Mutating an antibody against a putative PPE family protein

The target was a putative PPE family protein from Uncinula necator, possibly a single domain of it.

Target sequence: MHYIQILSFLACAQVAFANPILQQSRAKSAANDATQSVKAASNSTGNNITNDSVQRAADGFAQDAGIVSNAINAMTSMTDQNAIKATAQRAFDAESDEDNQRKVLAAAAGTAGNSANSKIQKYTPTVLNGLKAITKDPSPDSVQKNTQMMEDPRNANILPSITQLSNAALDAMGLAQTAPELKMTTGASGNGDSTNGGSGNNGGNSQKGSTNN

The site was largely helical, running from small residues around A108 to A112, past S115 and K119, to S161, Q164 and D171. The binder was an antibody Fv.

Starting sequences: VH: EVQLQESGPSLVKPSQTLSLTCSVTGDSITREYWSWIRKFPGNKLEYMGYIDYSGDTYYHPSLKSRISITRDTSKNQYYLQLNSVTTEDTATYYCARGSGSYWGQGTSVTVSS VL: DIVLTQSPATLSVTPGDSVSLSCRASQSVLKMLHWYQQKSHESPRLLIKYANKLESGIPSRFSGSGSGTDFTLSINSVETEDFGMYFCQQARKFPVTFGGGTKLEIK

The predicted pose of the binder on its target:
Amino acid sequence: MHYIQILSFLACAQVAFANPILQQSRAKSAANDATQSVKAASNSTGNNITNDSVQRAADGFAQDAGIVSNAINAMTSMTDQNAIKATAQRAFDAESDEDNQRKVLAAAAGTAGNSANSKIQKYTPTVLNGLKAITKDPSPDSVQKNTQMMEDPRNANILPSITQLSNAALDAMGLAQTAPELKMTTGASGNGDSTNGGSGNNGGNSQKGSTNN
Amino acid sequence: EVQLQESGPSLVKPSQTLSLTCSVTGDSITREYWSWIRKFPGNKLEYMGYIDYSGDTYYHPSLKSRISITRDTSKNQYYLQLNSVTTEDTATYYCARGSGSYWGQGTSVTVSS
Amino acid sequence: DIVLTQSPATLSVTPGDSVSLSCRASQSVLKMLHWYQQKSHESPRLLIKYANKLESGIPSRFSGSGSGTDFTLSINSVETEDFGMYFCQQARKFPVTFGGGTKLEIK
């Protein structure tokens, strides 16, 4: 069990339950503030890459990926379209912040991060476009279609590359390679238990296609 | 412990294709990236290219038109093909993890008529 | 391509001497420079990664320093097992490139 994934979701969920408006505002504001701070620091200081900034970027990357994963897994079973719209917007902001984390880690990793960096850059627009489409149209059909469009390329390319890039950057700094394995999402298939090949228990070993093939 | 072992012919004729195999134990080739590096007579090393954890490949620009790196994940092996070889391709060929955290023992290849 | 120039080409020393090997890059590689040792009839072995990080299992008499374009591998009190070739490698920009090597030989 990857504690970071569970801790991130539990912390966000617990704060959201206690004060949902404040939790959503703080998470969105914190993501935007971290994005602006990292981008401004990189631009103004000529990429001041330190042990602390690389560790923060690796931790933030996993946290942002967790926010997007939780949204993908949850939205297909939600019925309140305003809540779906807000969830998609929060995930869009987190996916956008992932790009700032990627830049810091790629700068630190050099060629050891090239492949992972390229895959994240290539497939991130698909995820952003899918989340934006749900924000504009939170209907059940739109959520199902866009979740399926995002989920496969994200699971195959982005999630493993986040871990690879983060560990390459940590290694370059002489830090422990502690980036977590990021569990694949099953949001597009989560409505049918008979196709439960991508369930949470088997998310790390997600099955290709339907389990009823 | 990660171990790499090259295998293939020691002699290849000009204009033919050089084909080498790297067998990997102690790690999965679906993690990290896996490279081919060669050492010419005179101790010049050249990083030829690599295949990454998802099977995408990256090649030295001078070799791009005639190199191919492939893999078989079920055998935990990856391969080098170098087409249209000349005597200038005579070298010791190494497989390596990444930039060189682990190296195979090397295989000497001579390109000669 | 980033060119790495190693000097000297050959360094003759007596066991017990302390030595420094130079690697100069044609443009900045930050700290993304690695050092390898290759003894006769052996494969290269990673000694130092990222300019100054000693690889596990490498004796502490080896150390690395430098950043940008100017790098040094130091061997404090050379032992008889240290004779052989030493290569630097930059891993900042693809293609990855190597220096021409320094031969460390017994005087």
């Amino acid at each position: 069990m990857h504690y970071i994934q569970i801790l991130s979701f539990l912390a966000c969920a617990q704060v959201a339950f206690a004060n949902p408006i404040l939790q959503q505002s703080r998470a969105k504001s914190a993501a935007n503030d971290a994005t602006q701070s990292v981008k401004a620091a990189s631009n103004s200081t000529g990429n001041n890459i330190t042990n602390d900034s690389v560790q923060r970027a690796a931790d933030g990357f996993a946290q942002d990926a967790g926010i997007v994963s939780n949204a993908i897994n949850a939205m297909t079973s939600m019925t309140d379209q305003n809540a779906i719209k807000a969830t998609a917007q929060r995930a869009f902001d987190a996916e956008s912040d992932e790009d700032n984390q990627r830049k810091v880690l790629a700068a630190a990793a050099g060629t050891a991060g090239n492949s992972a960096n390229s895959k994240i850059q290539k497939y991130t627009p698909t995820v952003l476009n899918g989340l934006k489409a749900i924000t504009k149209d939170p209907s059940p059909d739109s959520v199902q279609k866009n979740t399926q469009m995002m989920e496969d390329p994200r699971n195959a390319n982005i999630l493993p590359s986040i871990t690879q890039l983060s560990n390459a950057a940590l290694d370059a700094m002489g830090l422990a390679q502690t980036a977590p394995e990021l569990k694949m999402t099953t949001g597009a298939s989560g409505n049918g238990d008979s196709t439960n090949g991508g369930s949470g228990n088997n998310g790390g070993n997600s099955q290709k296609g339907s389990t009823n093939n | 412990e990660v171990q790499l072992q090259e295998s293939g012919p020691s002699l290849v004729k000009p204009s033919q294709t050089l084909s080498l195999t790297c067998s990997v134990t102690g790690d999965s080739i679906t993690r990290e990236y896996w490279s081919w590096i060669r050492k010419f007579p005179g101790n010049k090393l050249e990083y030829m290219g690599y295949i990454d954890y998802s099977g995408d490949t990256y090649y030295h620009p001078s070799l791009k038109s005639r190199i191919s790196i492939t893999r078989d994940t079920s055998k935990n092996q990856y391969y080098l093909q170098l087409n249209s070889v000349t005597t200038e391709d005579t070298a010791t060929y190494y497989c390596a993890r990444g930039s060189g955290s682990y190296w195979g023992q090397g295989t000497s290849v001579t390109v000669s008529s | 391509d980033i060119v790495l120039t190693q000097s000297p080409a050959t360094l003759s020393v007596t066991p017990g001497d302390s030595v420094s090997l130079s690697c100069r890059a044609s443009q900045s590689v930050l700290k993304m420079l690695h050092w390898y040792q290759q003894k006769s009839h052996e494969s290269p072995r990673l000694l130092i990664k990222y300019a100054n990080k000693l690889e596990s299992g490498i004796p502490s008499r080896f150390s690395g320093s430098g950043s940008g374009t100017d790098f040094t591998l130091s061997i404090n009190s050379v032992e008889t097992e240290d004779f052989g070739m030493y290569f630097c490698q930059q891993a900042r920009k693809f293609p990855v490139t190597f220096g021409g090597g320094t031969k460390l030989e017994i005087k």

Numbering is sequential along each chain, and residues without a heavy-chain or light-chain label belong to the target. All structures and binding outcomes here were computed rather than measured. Each trial modified the best design so far, called the working design.

1. Heavy-chain Y33F/D52Y was combined with light-chain Y50K. Heavy-chain Y33 had packed on A112, heavy-chain D52 had hydrogen-bonded to S115 and formed a salt bridge with K119, and light-chain Y50 had rested on D171 and A172. For binding, the combination was predicted to be strongly detrimental. No reliable pose emerged. Removing a charge pair and an aromatic contact together may have cost too much.

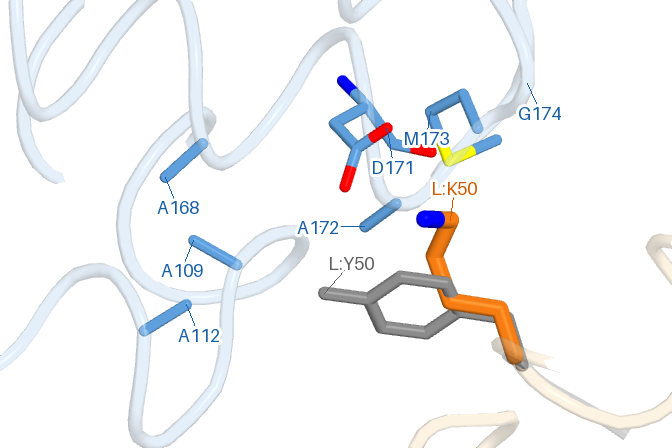
Light-chain Y50K is overlaid on the earlier pose near D171 and A172, with the old side chain gray, the new one orange and target residues blue. Each close-up shows one of several predicted models, with close polar atoms joined by dashes; only those that persist from model to model count as bonds in the text.

2. Heavy-chain D56E came with light-chain A91M. The aspartate had paired with K119, and the alanine's backbone had hydrogen-bonded to T111. Once these mutations were introduced, the predicted interaction weakened sharply. The binder could not be placed with confidence. Glutamate preserves the charge, so its extra length, or methionine's bulk beside T111, may have been responsible.

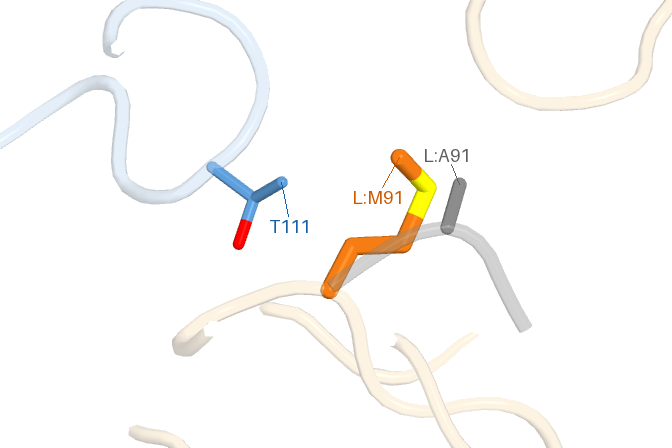
Light-chain A91M is shown beside T111.

3. Light-chain M32F/K53Q/F94Y changed a residue in each light-chain CDR. The methionine had packed on A108, A109 and G110, the lysine had grazed M173, and the phenylalanine had brushed T111 and N114. As a result, predicted affinity was gained, and this became the working design. In a shifted pose, light-chain F32 covered the same patch, light-chain Q53 hydrogen-bonded to the backbone of D171 and A172, and light-chain Y94 packed on T111 and N114. Light-chain K31 also reached the A172 backbone. Flat rings and a polar amide plausibly suited this exposed main chain, though their contributions were not separated.

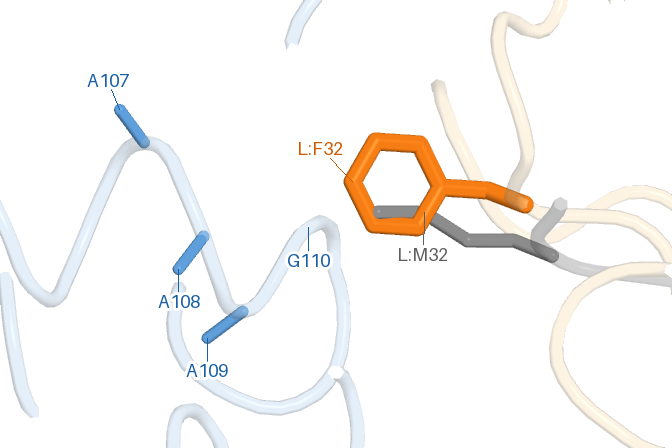
Light-chain M32F is shown with A107, A108, A109 and G110.

4. Light-chain K49E reversed the charge of a framework residue that had formed a salt bridge with D171. For binding, the mutation was predicted to be detrimental. The binder adopted a different pose, with the glutamate meeting S115 and K119. Repulsion from D171 probably disfavored the original arrangement, and the new salt bridge did not compensate.

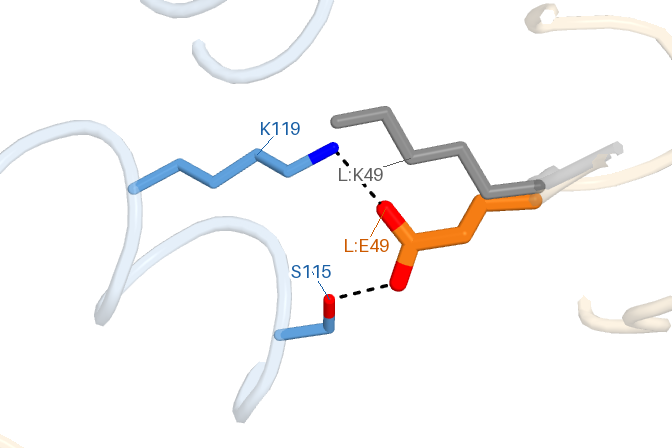
Light-chain K49E is shown near S115 and K119, with the old binder overlaid on the new pose.

5. Light-chain K31H/K49N replaced the lysines that had bonded to the A172 backbone and to D171, respectively. Once it was introduced, the modelled interaction weakened greatly. The pose shifted, the histidine only skimmed A108, and the asparagine found no lasting partner. Together with trial 4, this suggested that D171 favored a positive charge opposite it.

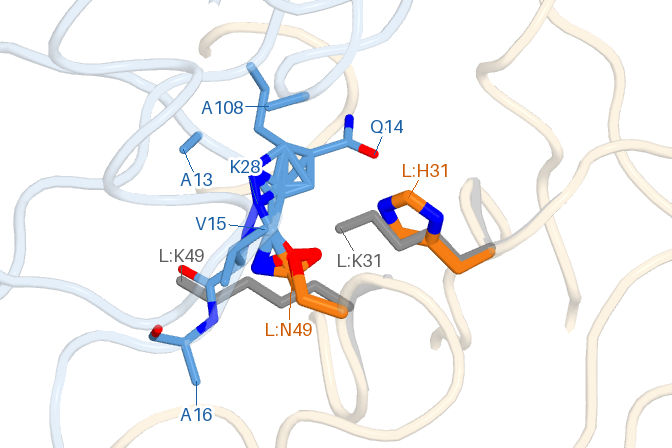
Light-chain K31H/K49N is shown with Q14, K28 and A108, with the old binder overlaid on the new pose.

6. Heavy-chain Y53W was paired with light-chain A91G. The CDR-H2 tyrosine had packed on P160, S161 and Q164 and hydrogen-bonded to S161, while the CDR-L3 alanine had held T111 through its backbone. As a result, computed affinity was gained, and both mutations entered the working design. In a new pose, tryptophan kept the tyrosine's contacts and added S115, A116 and K119, while glycine retained the bonds to T111. The larger ring probably bridged the helices better, and glycine may have eased the close approach.

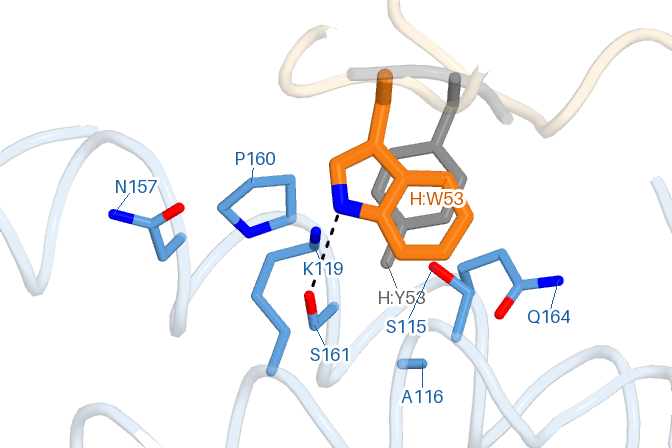
Heavy-chain Y53W is shown among S115, A116, K119, P160, S161 and Q164.

7. Heavy-chain R31H/W53R/G98T altered an arginine that had grazed Q164 and E181, the bridging tryptophan, and a CDR-H3 glycine without a regular partner. For binding, the set was predicted to be highly detrimental. No dependable pose was found. Losing the broad ring and placing a positive charge near K119 was one plausible cause.

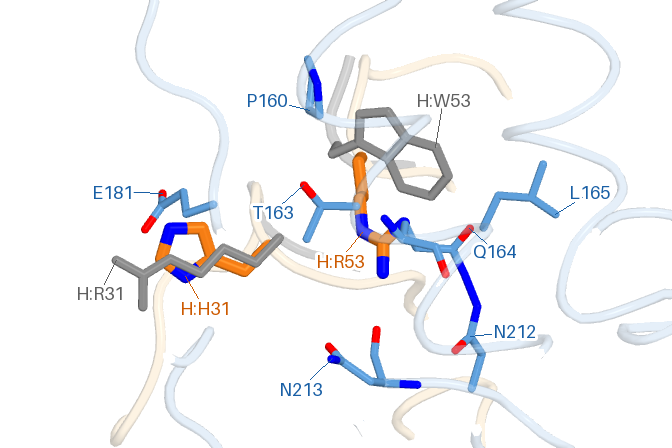
Heavy-chain W53R and R31H are overlaid on the earlier pose near P160, Q164 and E181.

8. Heavy-chain W53H accompanied light-chain G91H/Y94S. The tryptophan had spanned the S115 and S161 helices, the glycine had bonded to T111, and the tyrosine had packed on T111 and N114. Once these were introduced, the predicted interaction weakened substantially. The pose shifted, heavy-chain H53 fell short of S115 and K119, and light-chain S94 made only glancing contact. Light-chain H91 kept the backbone bonds, so reduced packing seemed a likelier explanation than lost bonding to T111.

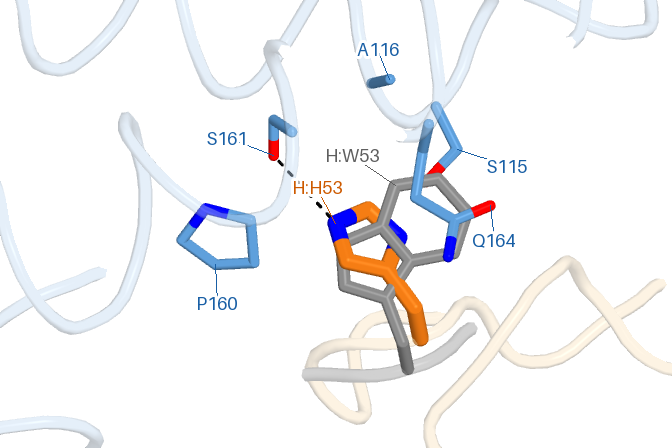
Heavy-chain W53H is shown with S115, A116, P160, S161 and Q164, with the old binder overlaid on the new pose.

9. Heavy-chain R97N changed a CDR-H3 residue that had only brushed N212. As a result, some predicted affinity was lost. The asparagine had no consistent contact, and the pose shifted. Heavy-chain E32 lost its bond to Q164 and heavy-chain Y33 left A112, while heavy-chain S54 traded the A156 backbone for K119 and N157. The arginine may have supported the neighboring loops, since its own contact explained little.

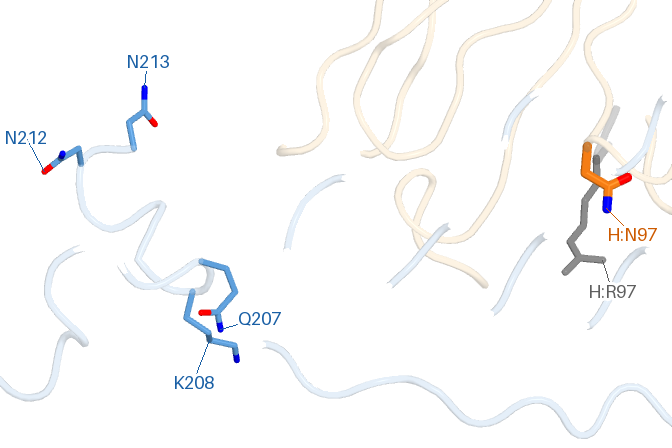
Heavy-chain R97N is shown with Q207, K208, N212 and N213.

10. Light-chain R92E reversed a charge that had lain at the edge of T111. For binding, it was predicted to be roughly neutral, and it was not retained. The pose shifted, but glutamate likewise only grazed T111. Charge probably mattered little without a charged partner.

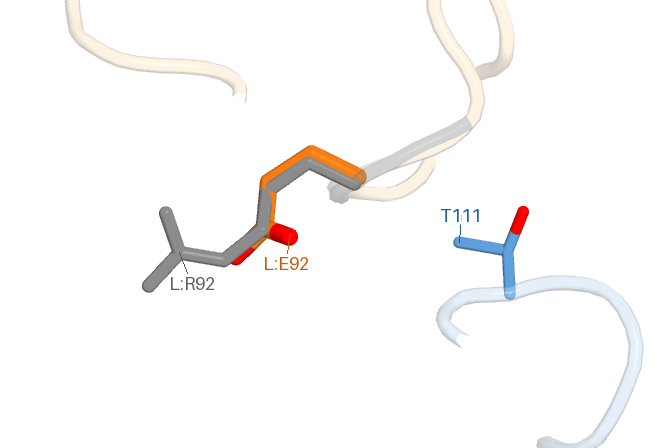
Light-chain R92E is shown beside T111.

11. Heavy-chain S54G/S101A was combined with light-chain G91K. Heavy-chain S54 had packed on K119 and bonded to the A156 backbone, heavy-chain S101 had lacked a stable contact, and the glycine had bonded to T111. Once these were introduced, the computed interaction weakened markedly. In the shifted pose, heavy-chain G54 scarcely reached K119 and no longer bonded to A156, while the lysine kept the T111 bonds. The missing hydroxyl or the lysine's bulk could have been the cause.

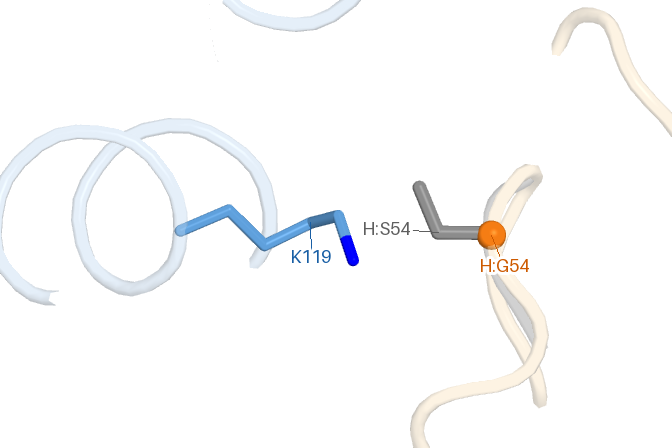
Heavy-chain S54G is shown beside K119, with the old binder overlaid on the new pose.

12. Heavy-chain W53Y came with light-chain Q53Y. The tryptophan had bridged the helices, and the glutamine had bonded to the backbone of D171 and A172. As a result, much predicted affinity was lost. In a different pose, the heavy-chain tyrosine touched only P160, S161 and Q164, and the light-chain tyrosine engaged M173 and G174 instead. Both ends of the interface had given up contacts, and either could have mattered.

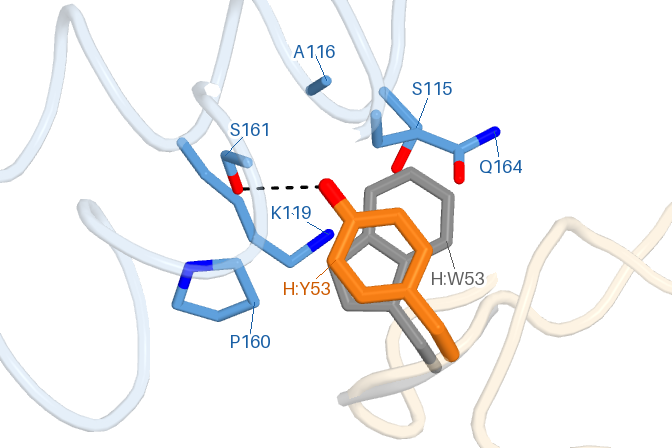
Heavy-chain W53Y is shown with S115, A116, K119, P160, S161 and Q164, with the old binder overlaid on the new pose.

13. Heavy-chain Y50H replaced a CDR-H2 tyrosine that by then simply packed on S115. For binding, the mutation was predicted to be beneficial, and it joined the working design. The pose shifted, and histidine hydrogen-bonded to S115 as heavy-chain D52 released that residue. A compact polar ring probably matched the serine hydroxyl better.

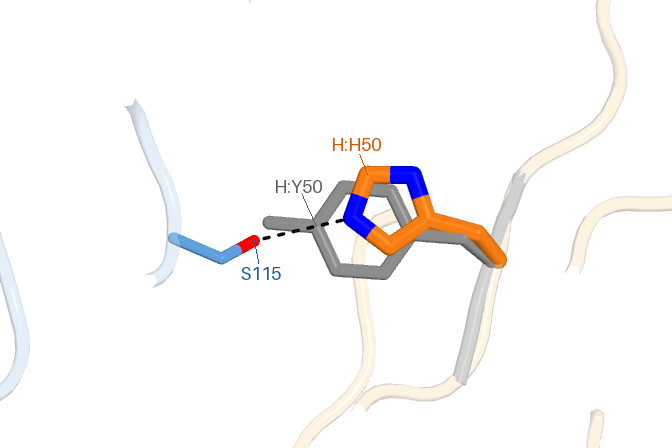
Heavy-chain Y50H is shown beside S115, with the old binder overlaid on the new pose.

14. Light-chain L30I changed a CDR-L1 leucine with no persistent target contact. Once it was introduced, the predicted interaction remained essentially unaltered, so the working design stood. In a shifted pose, isoleucine lightly touched V38 and A41, apparently too peripheral a contact to matter.

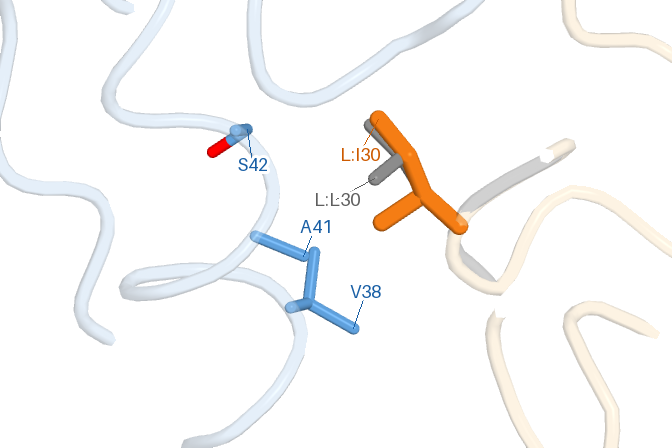
Light-chain L30I is shown near V38, A41 and S42.

15. Heavy-chain R31M/Y33D was combined with light-chain Y50F. The arginine had by then formed a salt bridge with E181, heavy-chain Y33 had packed on A112, and light-chain Y50 had lain on D171 and A172. As a result, predicted affinity fell steeply. The pose shifted, methionine only grazed Q164, and aspartate bonded to S115 instead of covering A112. Heavy-chain bonds to Q164 and A156 also disappeared. Phenylalanine kept its packing, which pointed toward the heavy-chain mutations without isolating them.

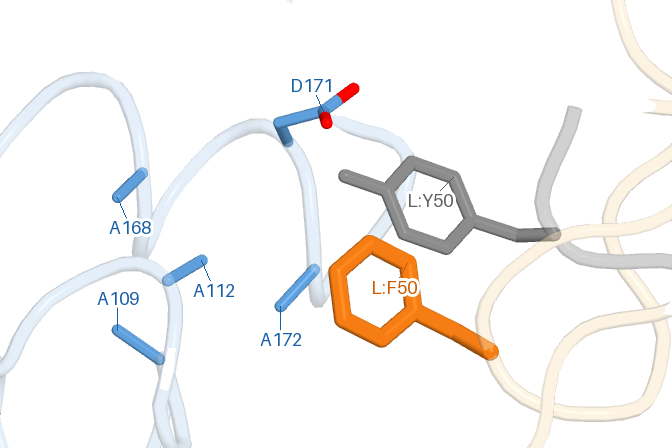
Light-chain Y50F is shown with A109, A112, A168, D171 and A172.

The best design came from trial 13 and carried heavy-chain Y50H/Y53W and light-chain M32F/K53Q/A91G/F94Y. It was predicted to bind far better than the start, with a confidently modelled interface.

Final sequences: VH: EVQLQESGPSLVKPSQTLSLTCSVTGDSITREYWSWIRKFPGNKLEYMGHIDWSGDTYYHPSLKSRISITRDTSKNQYYLQLNSVTTEDTATYYCARGSGSYWGQGTSVTVSS VL: DIVLTQSPATLSVTPGDSVSLSCRASQSVLKFLHWYQQKSHESPRLLIKYANQLESGIPSRFSGSGSGTDFTLSINSVETEDFGMYFCQQGRKYPVTFGGGTKLEIK

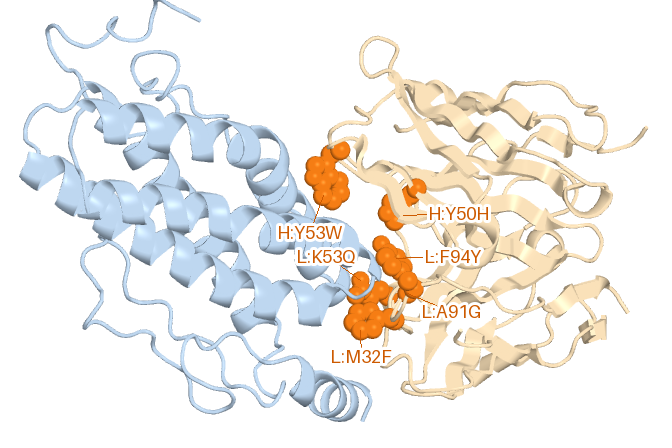
The final complex is shown with the target pale blue, the binder pale orange and side chains that differ from the start as orange spheres.

The predictions favored aromatic cover for this target's small residues: heavy-chain W53 between the helices, heavy-chain Y33 on A112, and light-chain F32, Y50 and Y94 over A108 to G110, A172 and T111, respectively. They favored complementary charges, with heavy-chain D52 and D56 facing K119, heavy-chain R31 facing E181, and light-chain K49 facing D171. Hydrogen bonds came from heavy-chain H50 to S115, heavy-chain E32 to Q164, heavy-chain S54 to A156, and light-chain K31 and Q53 to the backbone around A172.

The clearest changes to avoid, each tested alone, were a negative charge at light-chain 49 and asparagine in place of heavy-chain R97. Replacing heavy-chain W53 or putting a bulky residue at light-chain 91 also accompanied large predicted losses, though always alongside other mutations.